Target (a cyclase from the PVC group of bacteria, possibly a single domain of it): MPHLLVHHKVKDFPTWKAGYDDHKHARDAAGLKELHLLQGAEDPNDVVLLFAAEDLGKMREFLGSDDLKDTMARLGVVPPPLLVELA

Starting nanobody: QVQLVESGGGLVQAGDSLRLSCAASGRTSSILLMAWFRQAPGKEREFVAAIIAIIDFTYYADSVRGRFTISKDNAKNTVNLRMNSLKSEDTAIYYCAAVTEYGTVSVPDVSSYDYWGQGTQVTVSS

The site was a largely hydrophobic stretch of the target's β-sheet, including Leu5, His7, Val48 and Leu50, together with its C-terminal segment from Pro80 to Ala87. In the starting design, the nanobody's CDR3 ran alongside that segment, with the backbone of Gly103, Val105 and Val107 hydrogen-bonded to the backbone of the target's Pro81, Leu83 and Glu85. CDR2 covered the sheet, and Leu32 of CDR1 touched the target's Leu82.

Residues are numbered sequentially along each chain, not by an antibody scheme. All structures and binding outcomes here were computed, and none was checked by experiment. Each design was built on and compared with the best one so far, which I call the reference.

The first design changed leucine 33 to tyrosine in CDR1, and it was predicted to bind more weakly. Leu33 had only grazed the target's Val84, and with tyrosine the complex could not be modelled reliably. A bulky ring may have been too much for the space beside that valine. The starting design remained the reference.

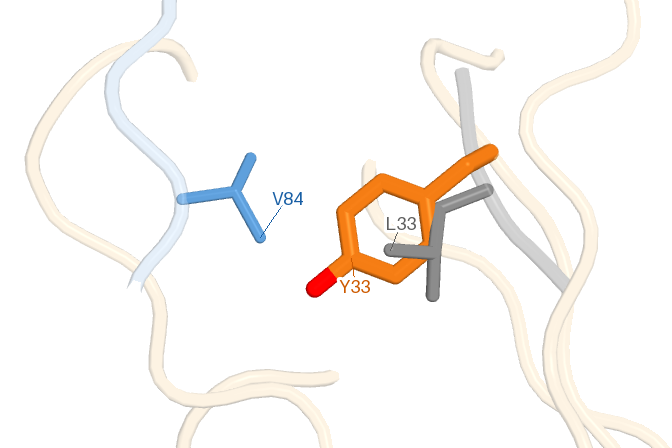
Leucine 33 to tyrosine near the target's Val84, with the old side chain in gray, the new one in orange and target residues in blue. The close-ups each come from a single predicted structure, whose polar contacts are dashed; some don't hold up in repeat predictions, and the text doesn't count them.

Changing leucine 32 to lysine, tyrosine 102 to tryptophan and glycine 103 to arginine together was expected to reduce affinity. Leu32 had rested against the target's Leu82, Tyr102 against His7, Pro80, Pro81 and Leu82, and Gly103 had made backbone hydrogen bonds to Pro81 and Leu83. No dependable binding mode emerged for the variant. Added bulk and charge in this mostly nonpolar corner could explain that, though no single mutation could be blamed. All three were dropped.

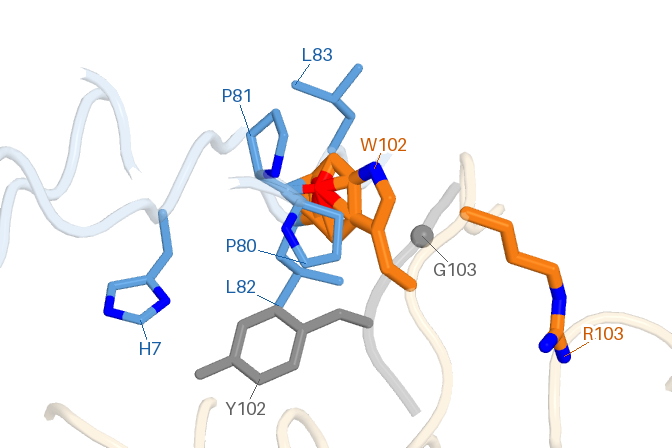
Tyrosine 102 to tryptophan and glycine 103 to arginine, with the target's His7 and Pro80 through Leu83.

With serine 106 changed to arginine in CDR3, the nanobody was predicted to bind more tightly. The serine had hardly reached the target's Glu85, whereas the arginine lay against it and formed a salt bridge. The new positive charge also came close to the target's Arg60, but the pairing with glutamate apparently outweighed any repulsion. This design became the reference.

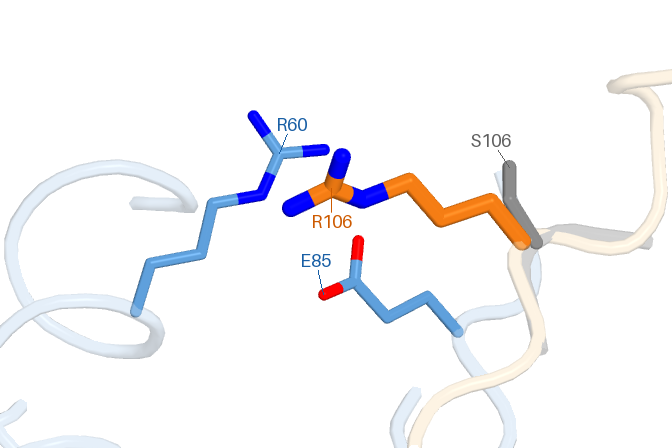
Serine 106 to arginine, with the target's Glu85 and Arg60.

The next design, phenylalanine 57 to glutamine in CDR2, was predicted to bind far worse. The phenylalanine had sat against the target's Leu5, Leu50 and Leu86, and the glutamine variant could not be placed with any certainty. A cluster of leucines offers an amide no side-chain hydrogen-bond partners, so the mutation probably gave up hydrophobic contact for nothing in return. It was discarded.

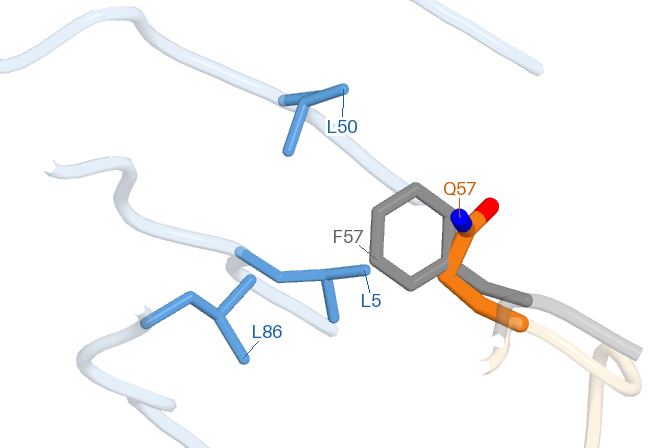
Phenylalanine 57 to glutamine, with the target's Leu5, Leu50 and Leu86.

Tyrosine 102 to phenylalanine left predicted binding about the same. Both rings lay against the target's Pro80, Pro81 and Leu82, suggesting that the ring mattered here and the hydroxyl added little. Aromatic faces are common partners for proline rings. With no clear gain, the reference kept its tyrosine.

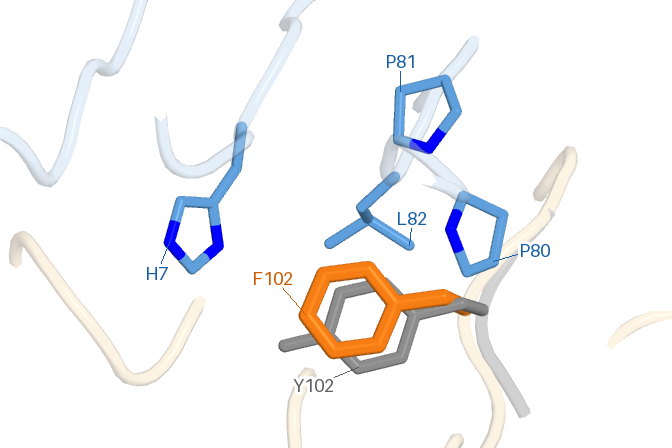
Tyrosine 102 to phenylalanine, with the target's His7, Pro80, Pro81 and Leu82.

At the same position, tyrosine 102 to aspartate was expected to reduce affinity sharply. The ring that had covered the target's prolines and Leu82 was gone, and the model no longer settled on a convincing complex. A short, charged side chain would cover little of that surface and be costly to remove from water. Tyrosine stayed.

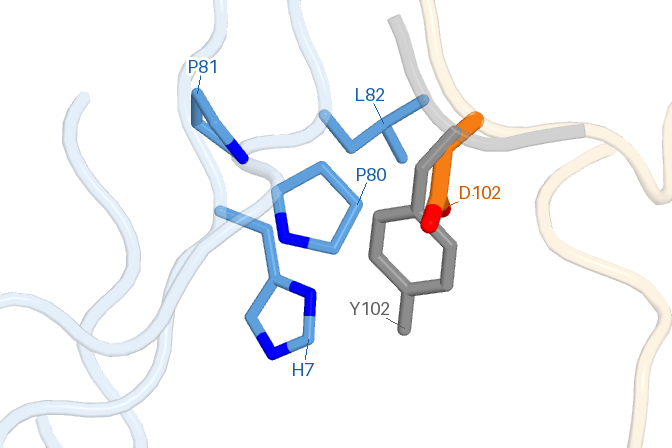
Tyrosine 102 to aspartate beside the target's His7, Pro80, Pro81 and Leu82.

A design combining threonine 104 to serine with valine 107 to threonine was predicted to bind about as well as the reference. Thr104 had leaned on the target's Glu85, while the serine only brushed Leu83. Thr107, similar in shape to valine, kept the backbone pairing with Glu85 and the contact with Leu86, and added a hydrogen bond to the Glu85 backbone. The nanobody's Pro108 also gained contact with the target's Ala87. Small gains and losses may have cancelled, and neither mutation was kept.

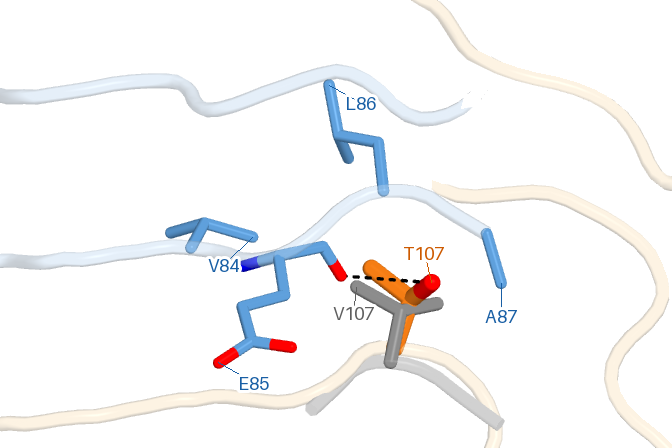
Valine 107 to threonine, with the target's Val84 through Ala87.

Phenylalanine 57 to leucine, made together with proline 108 to arginine, gave a design predicted to bind much more tightly. Leu57 only skimmed the target's Leu5, Leu50 and Leu86, with which the phenylalanine had made fuller contact. Arg108 settled against the target's Ala87, where the proline had made only glancing contact with Glu85 and Ala87. Elsewhere, the nanobody's Ile55 gained contact with the target's Leu5, and Arg106 with Arg60.

A smaller but still hydrophobic residue at 57 may have let its neighbours seat better, or the change at 108 may have helped the end of the paired strand. The contacts did not fully explain so large a gain, and neither mutation was tested alone. Both went into the new reference.

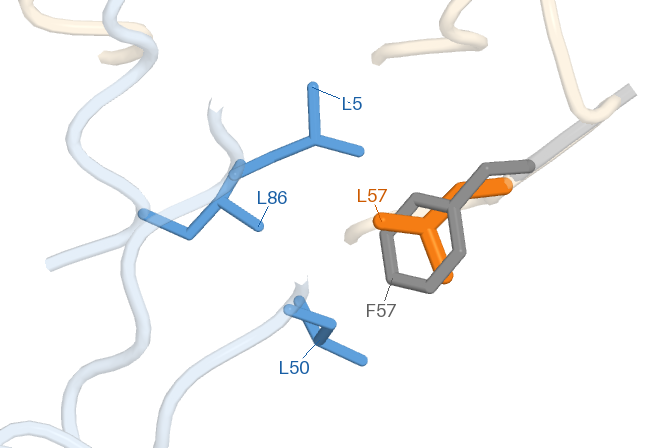
Phenylalanine 57 to leucine, with the target's Leu5, Leu50 and Leu86.

The next design carried leucine 33 to isoleucine, glycine 103 to threonine and aspartate 114 to arginine, and was expected to enhance affinity. Ile33 touched the target's Val84, as Leu33 had in the reference. Thr103 kept the backbone hydrogen bond to Leu83 but lost the pairing with Pro81, while neighbouring Thr104 gained contact with Leu83. Position 114 had no lasting contact with the target before or after. Threonine favors an extended backbone and might have steadied the CDR3 strand, but the contacts did not reveal which mutation helped. All three were carried forward as the reference.

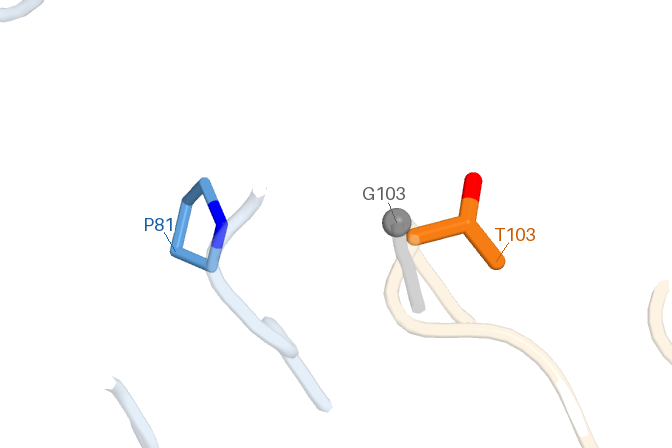
Glycine 103 to threonine near the target's Pro81.

Isoleucine 52 to threonine in CDR2 was predicted to bind far more weakly. The isoleucine had bridged the target's Leu5 and Leu86, and the threonine variant had no well-defined position on the target. Threonine keeps the branched shape but is shorter and polar, so this spot seemed to need the full hydrocarbon side chain. The mutation was rejected.

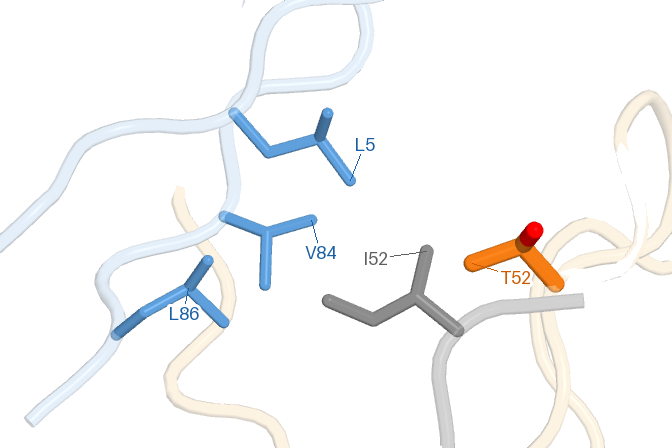
Isoleucine 52 to threonine, with the target's Leu5, Val84 and Leu86.

Changing tyrosine 59 to threonine gave a design predicted to bind worse. The tyrosine had lain against the target's Leu86, which the threonine scarcely reached. The shorter side chain probably left that leucine less well covered, and the reference was unchanged.

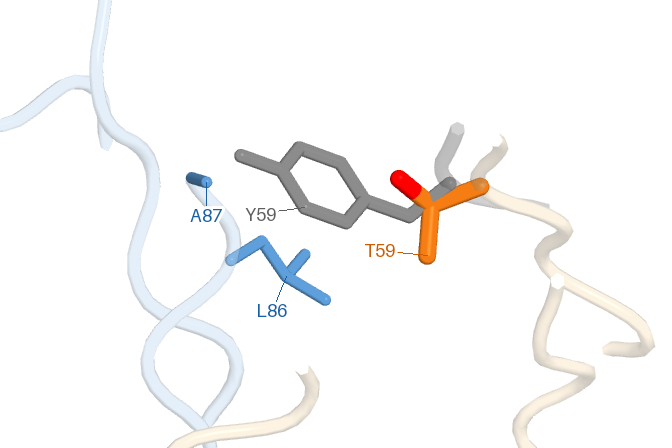
Tyrosine 59 to threonine, with the target's Leu86 and Ala87.

Tyrosine 102 to glutamine plus threonine 103 to tryptophan was expected to reduce affinity greatly. In this reference, Tyr102 hydrogen-bonded to the target's His7 and lay against His7, Pro80, Pro81 and Leu82, while Thr103 paired with the Leu83 backbone. The variant yielded no trustworthy model of the complex. Losing the ring, crowding the paired strand, or both could have been responsible. Neither mutation was retained.

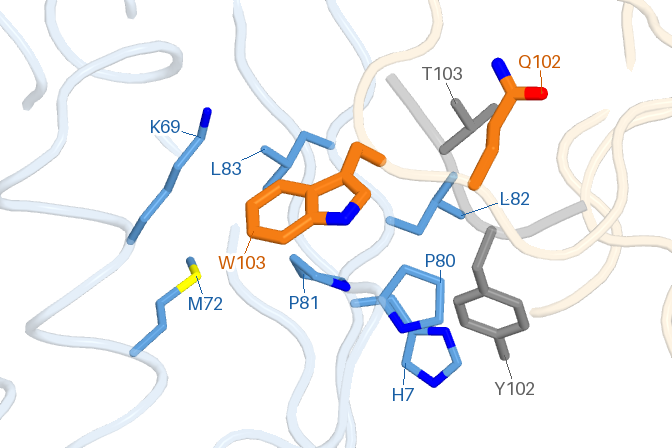
Tyrosine 102 to glutamine and threonine 103 to tryptophan, with target residues including His7, Lys69, Met72 and Pro80 through Leu83.

With isoleucine 54 to threonine, valine 105 to leucine and valine 107 to arginine, the nanobody was predicted to bind much worse. Ile54 had contacted the target's His7 and Val48. The valines had paired with the target's backbone at Leu83 and Glu85, with Val105 resting on Val84 and Val107 on Leu86. The variant's placement was too uncertain to show what survived. It put polar or charged groups at hydrophobic contacts and replaced strand-favoring residues, any of which might have hurt. The design was set aside.

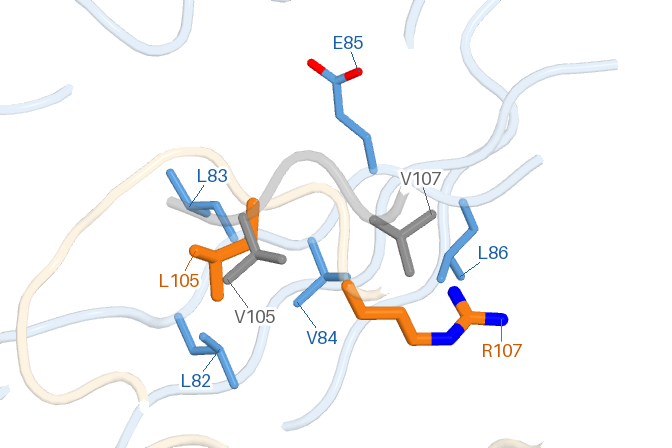
Valine 105 to leucine and valine 107 to arginine along the target's Leu82 through Leu86.

A design with leucine 57 to tyrosine and tyrosine 102 to isoleucine was predicted to bind far more weakly. Leu57 had lightly touched the target's leucine cluster, Tyr102 had covered the patch around Pro80 and Pro81, and the variant could not be modelled with confidence. Isoleucine lacks a flat aromatic face, and tyrosine at 57 could have brought a hydroxyl among the leucines. The two effects could not be separated, and the reference stood.

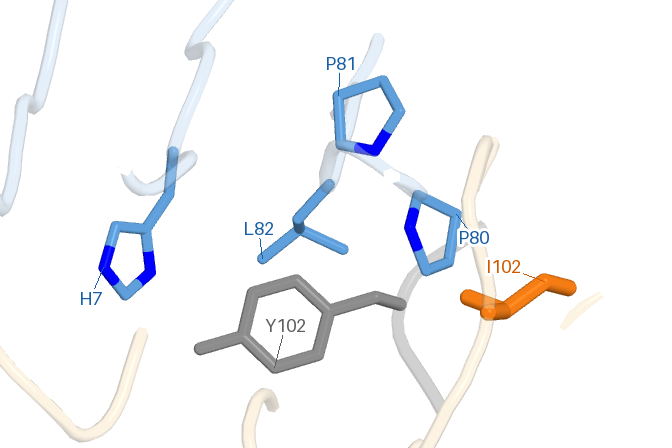
Tyrosine 102 to isoleucine, with the variant laid onto the reference pose beside the target's His7, Pro80, Pro81 and Leu82.

Leucine 32 to methionine, isoleucine 55 to serine and arginine 108 to glutamine were together expected to reduce affinity substantially. Leu32 had contacted the target's Leu82, Ile55 its Leu5 and Val48, and Arg108 its Ala87. No reliable complex was found afterwards. Serine in place of a hydrophobic residue on the sheet was a plausible cause, though it was not isolated. None of these mutations was kept.

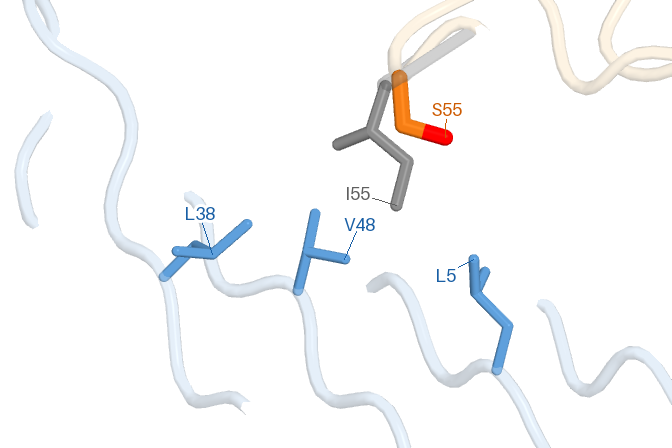
Isoleucine 55 to serine, with the variant laid onto the reference pose beside the target's Leu5, Leu38 and Val48.

Combining isoleucine 33 to valine with tyrosine 59 to glycine gave a design predicted to bind far worse. Ile33 had sat against the target's Val84 and Tyr59 against Leu86, and both contacts became faint. The nanobody's Ile52 picked up contact with Val84 and Leu57 with Leu86, but this apparently did not compensate. The result agreed with the earlier loss from shortening position 59, although valine may also have contributed. The reference stayed as it was.

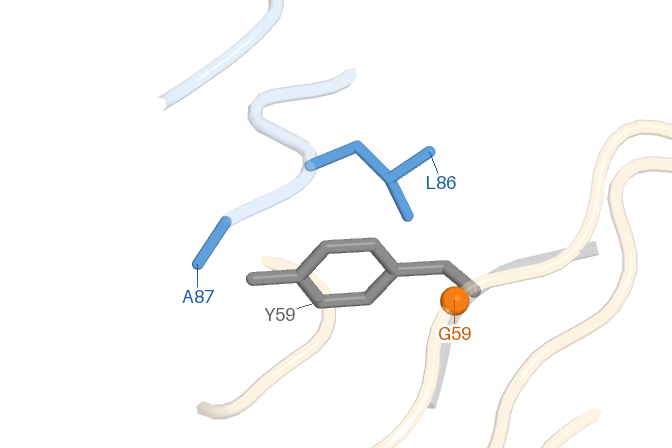
Tyrosine 59 to glycine, with the target's Leu86 and Ala87.

Tyrosine 102 to methionine, made on its own, was predicted to bind much more weakly. Without the ring against the target's prolines and Leu82, or the hydrogen bond to His7, the binding mode became uncertain. Since phenylalanine had been tolerated in an earlier reference, the likelier problem was the missing ring, which a flexible hydrophobic chain did not replace. This mutation was also dropped.

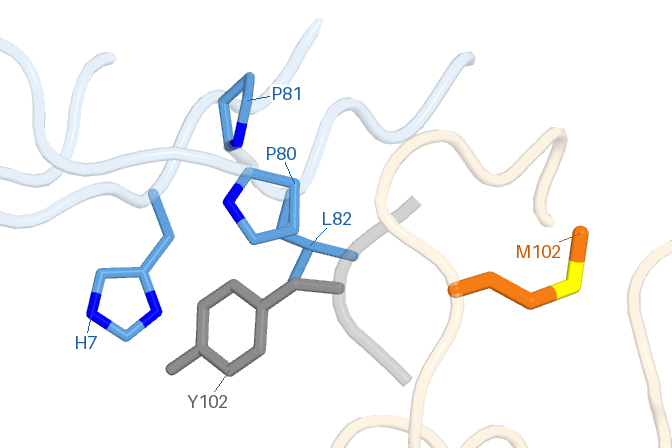
Tyrosine 102 to methionine, with the variant laid onto the reference pose beside the target's His7, Pro80, Pro81 and Leu82.

The best design overall carried leucine 33 to isoleucine, phenylalanine 57 to leucine, glycine 103 to threonine, serine 106 to arginine, proline 108 to arginine and aspartate 114 to arginine. It was predicted to bind far better than the starting nanobody, with a confidently modelled interface.

Final nanobody: QVQLVESGGGLVQAGDSLRLSCAASGRTSSILIMAWFRQAPGKEREFVAAIIAIIDLTYYADSVRGRFTISKDNAKNTVNLRMNSLKSEDTAIYYCAAVTEYTTVRVRDVSSYRYWGQGTQVTVSS

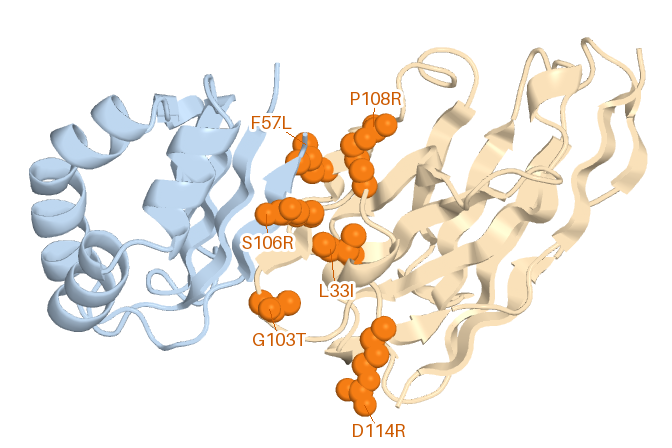
The whole final complex, with the target in pale blue, the nanobody in pale orange and side chains that differ from the start as orange spheres.

For this target, the predictions favored a CDR3 whose backbone paired with the target's Leu83 and Glu85, with valine at 105 and valine or a similarly shaped threonine at 107. Binder position 102 needed a tyrosine or phenylalanine ring against the target's Pro80, Pro81 and Leu82. Arginine at 106, paired with the target's Glu85, was the one improvement traced to a single mutation. Leu57 with Arg108, and Ile33 with Thr103 and Arg114, were supported only as groups.

Across the sheet, the predictions favored hydrophobic coverage, with isoleucine at binder position 52, a nonpolar residue at 57 and a large side chain such as tyrosine at 59, over the target's Leu86. Leu32, Ile54 and Ile55 also carried hydrophobic contacts, though they were only changed in combinations. The things to avoid were polar replacements at 52 or 57, shortening 59, a bulky ring at 33 and losing the ring at 102. Very large residues at 103 also appeared only in designs predicted to bind worse.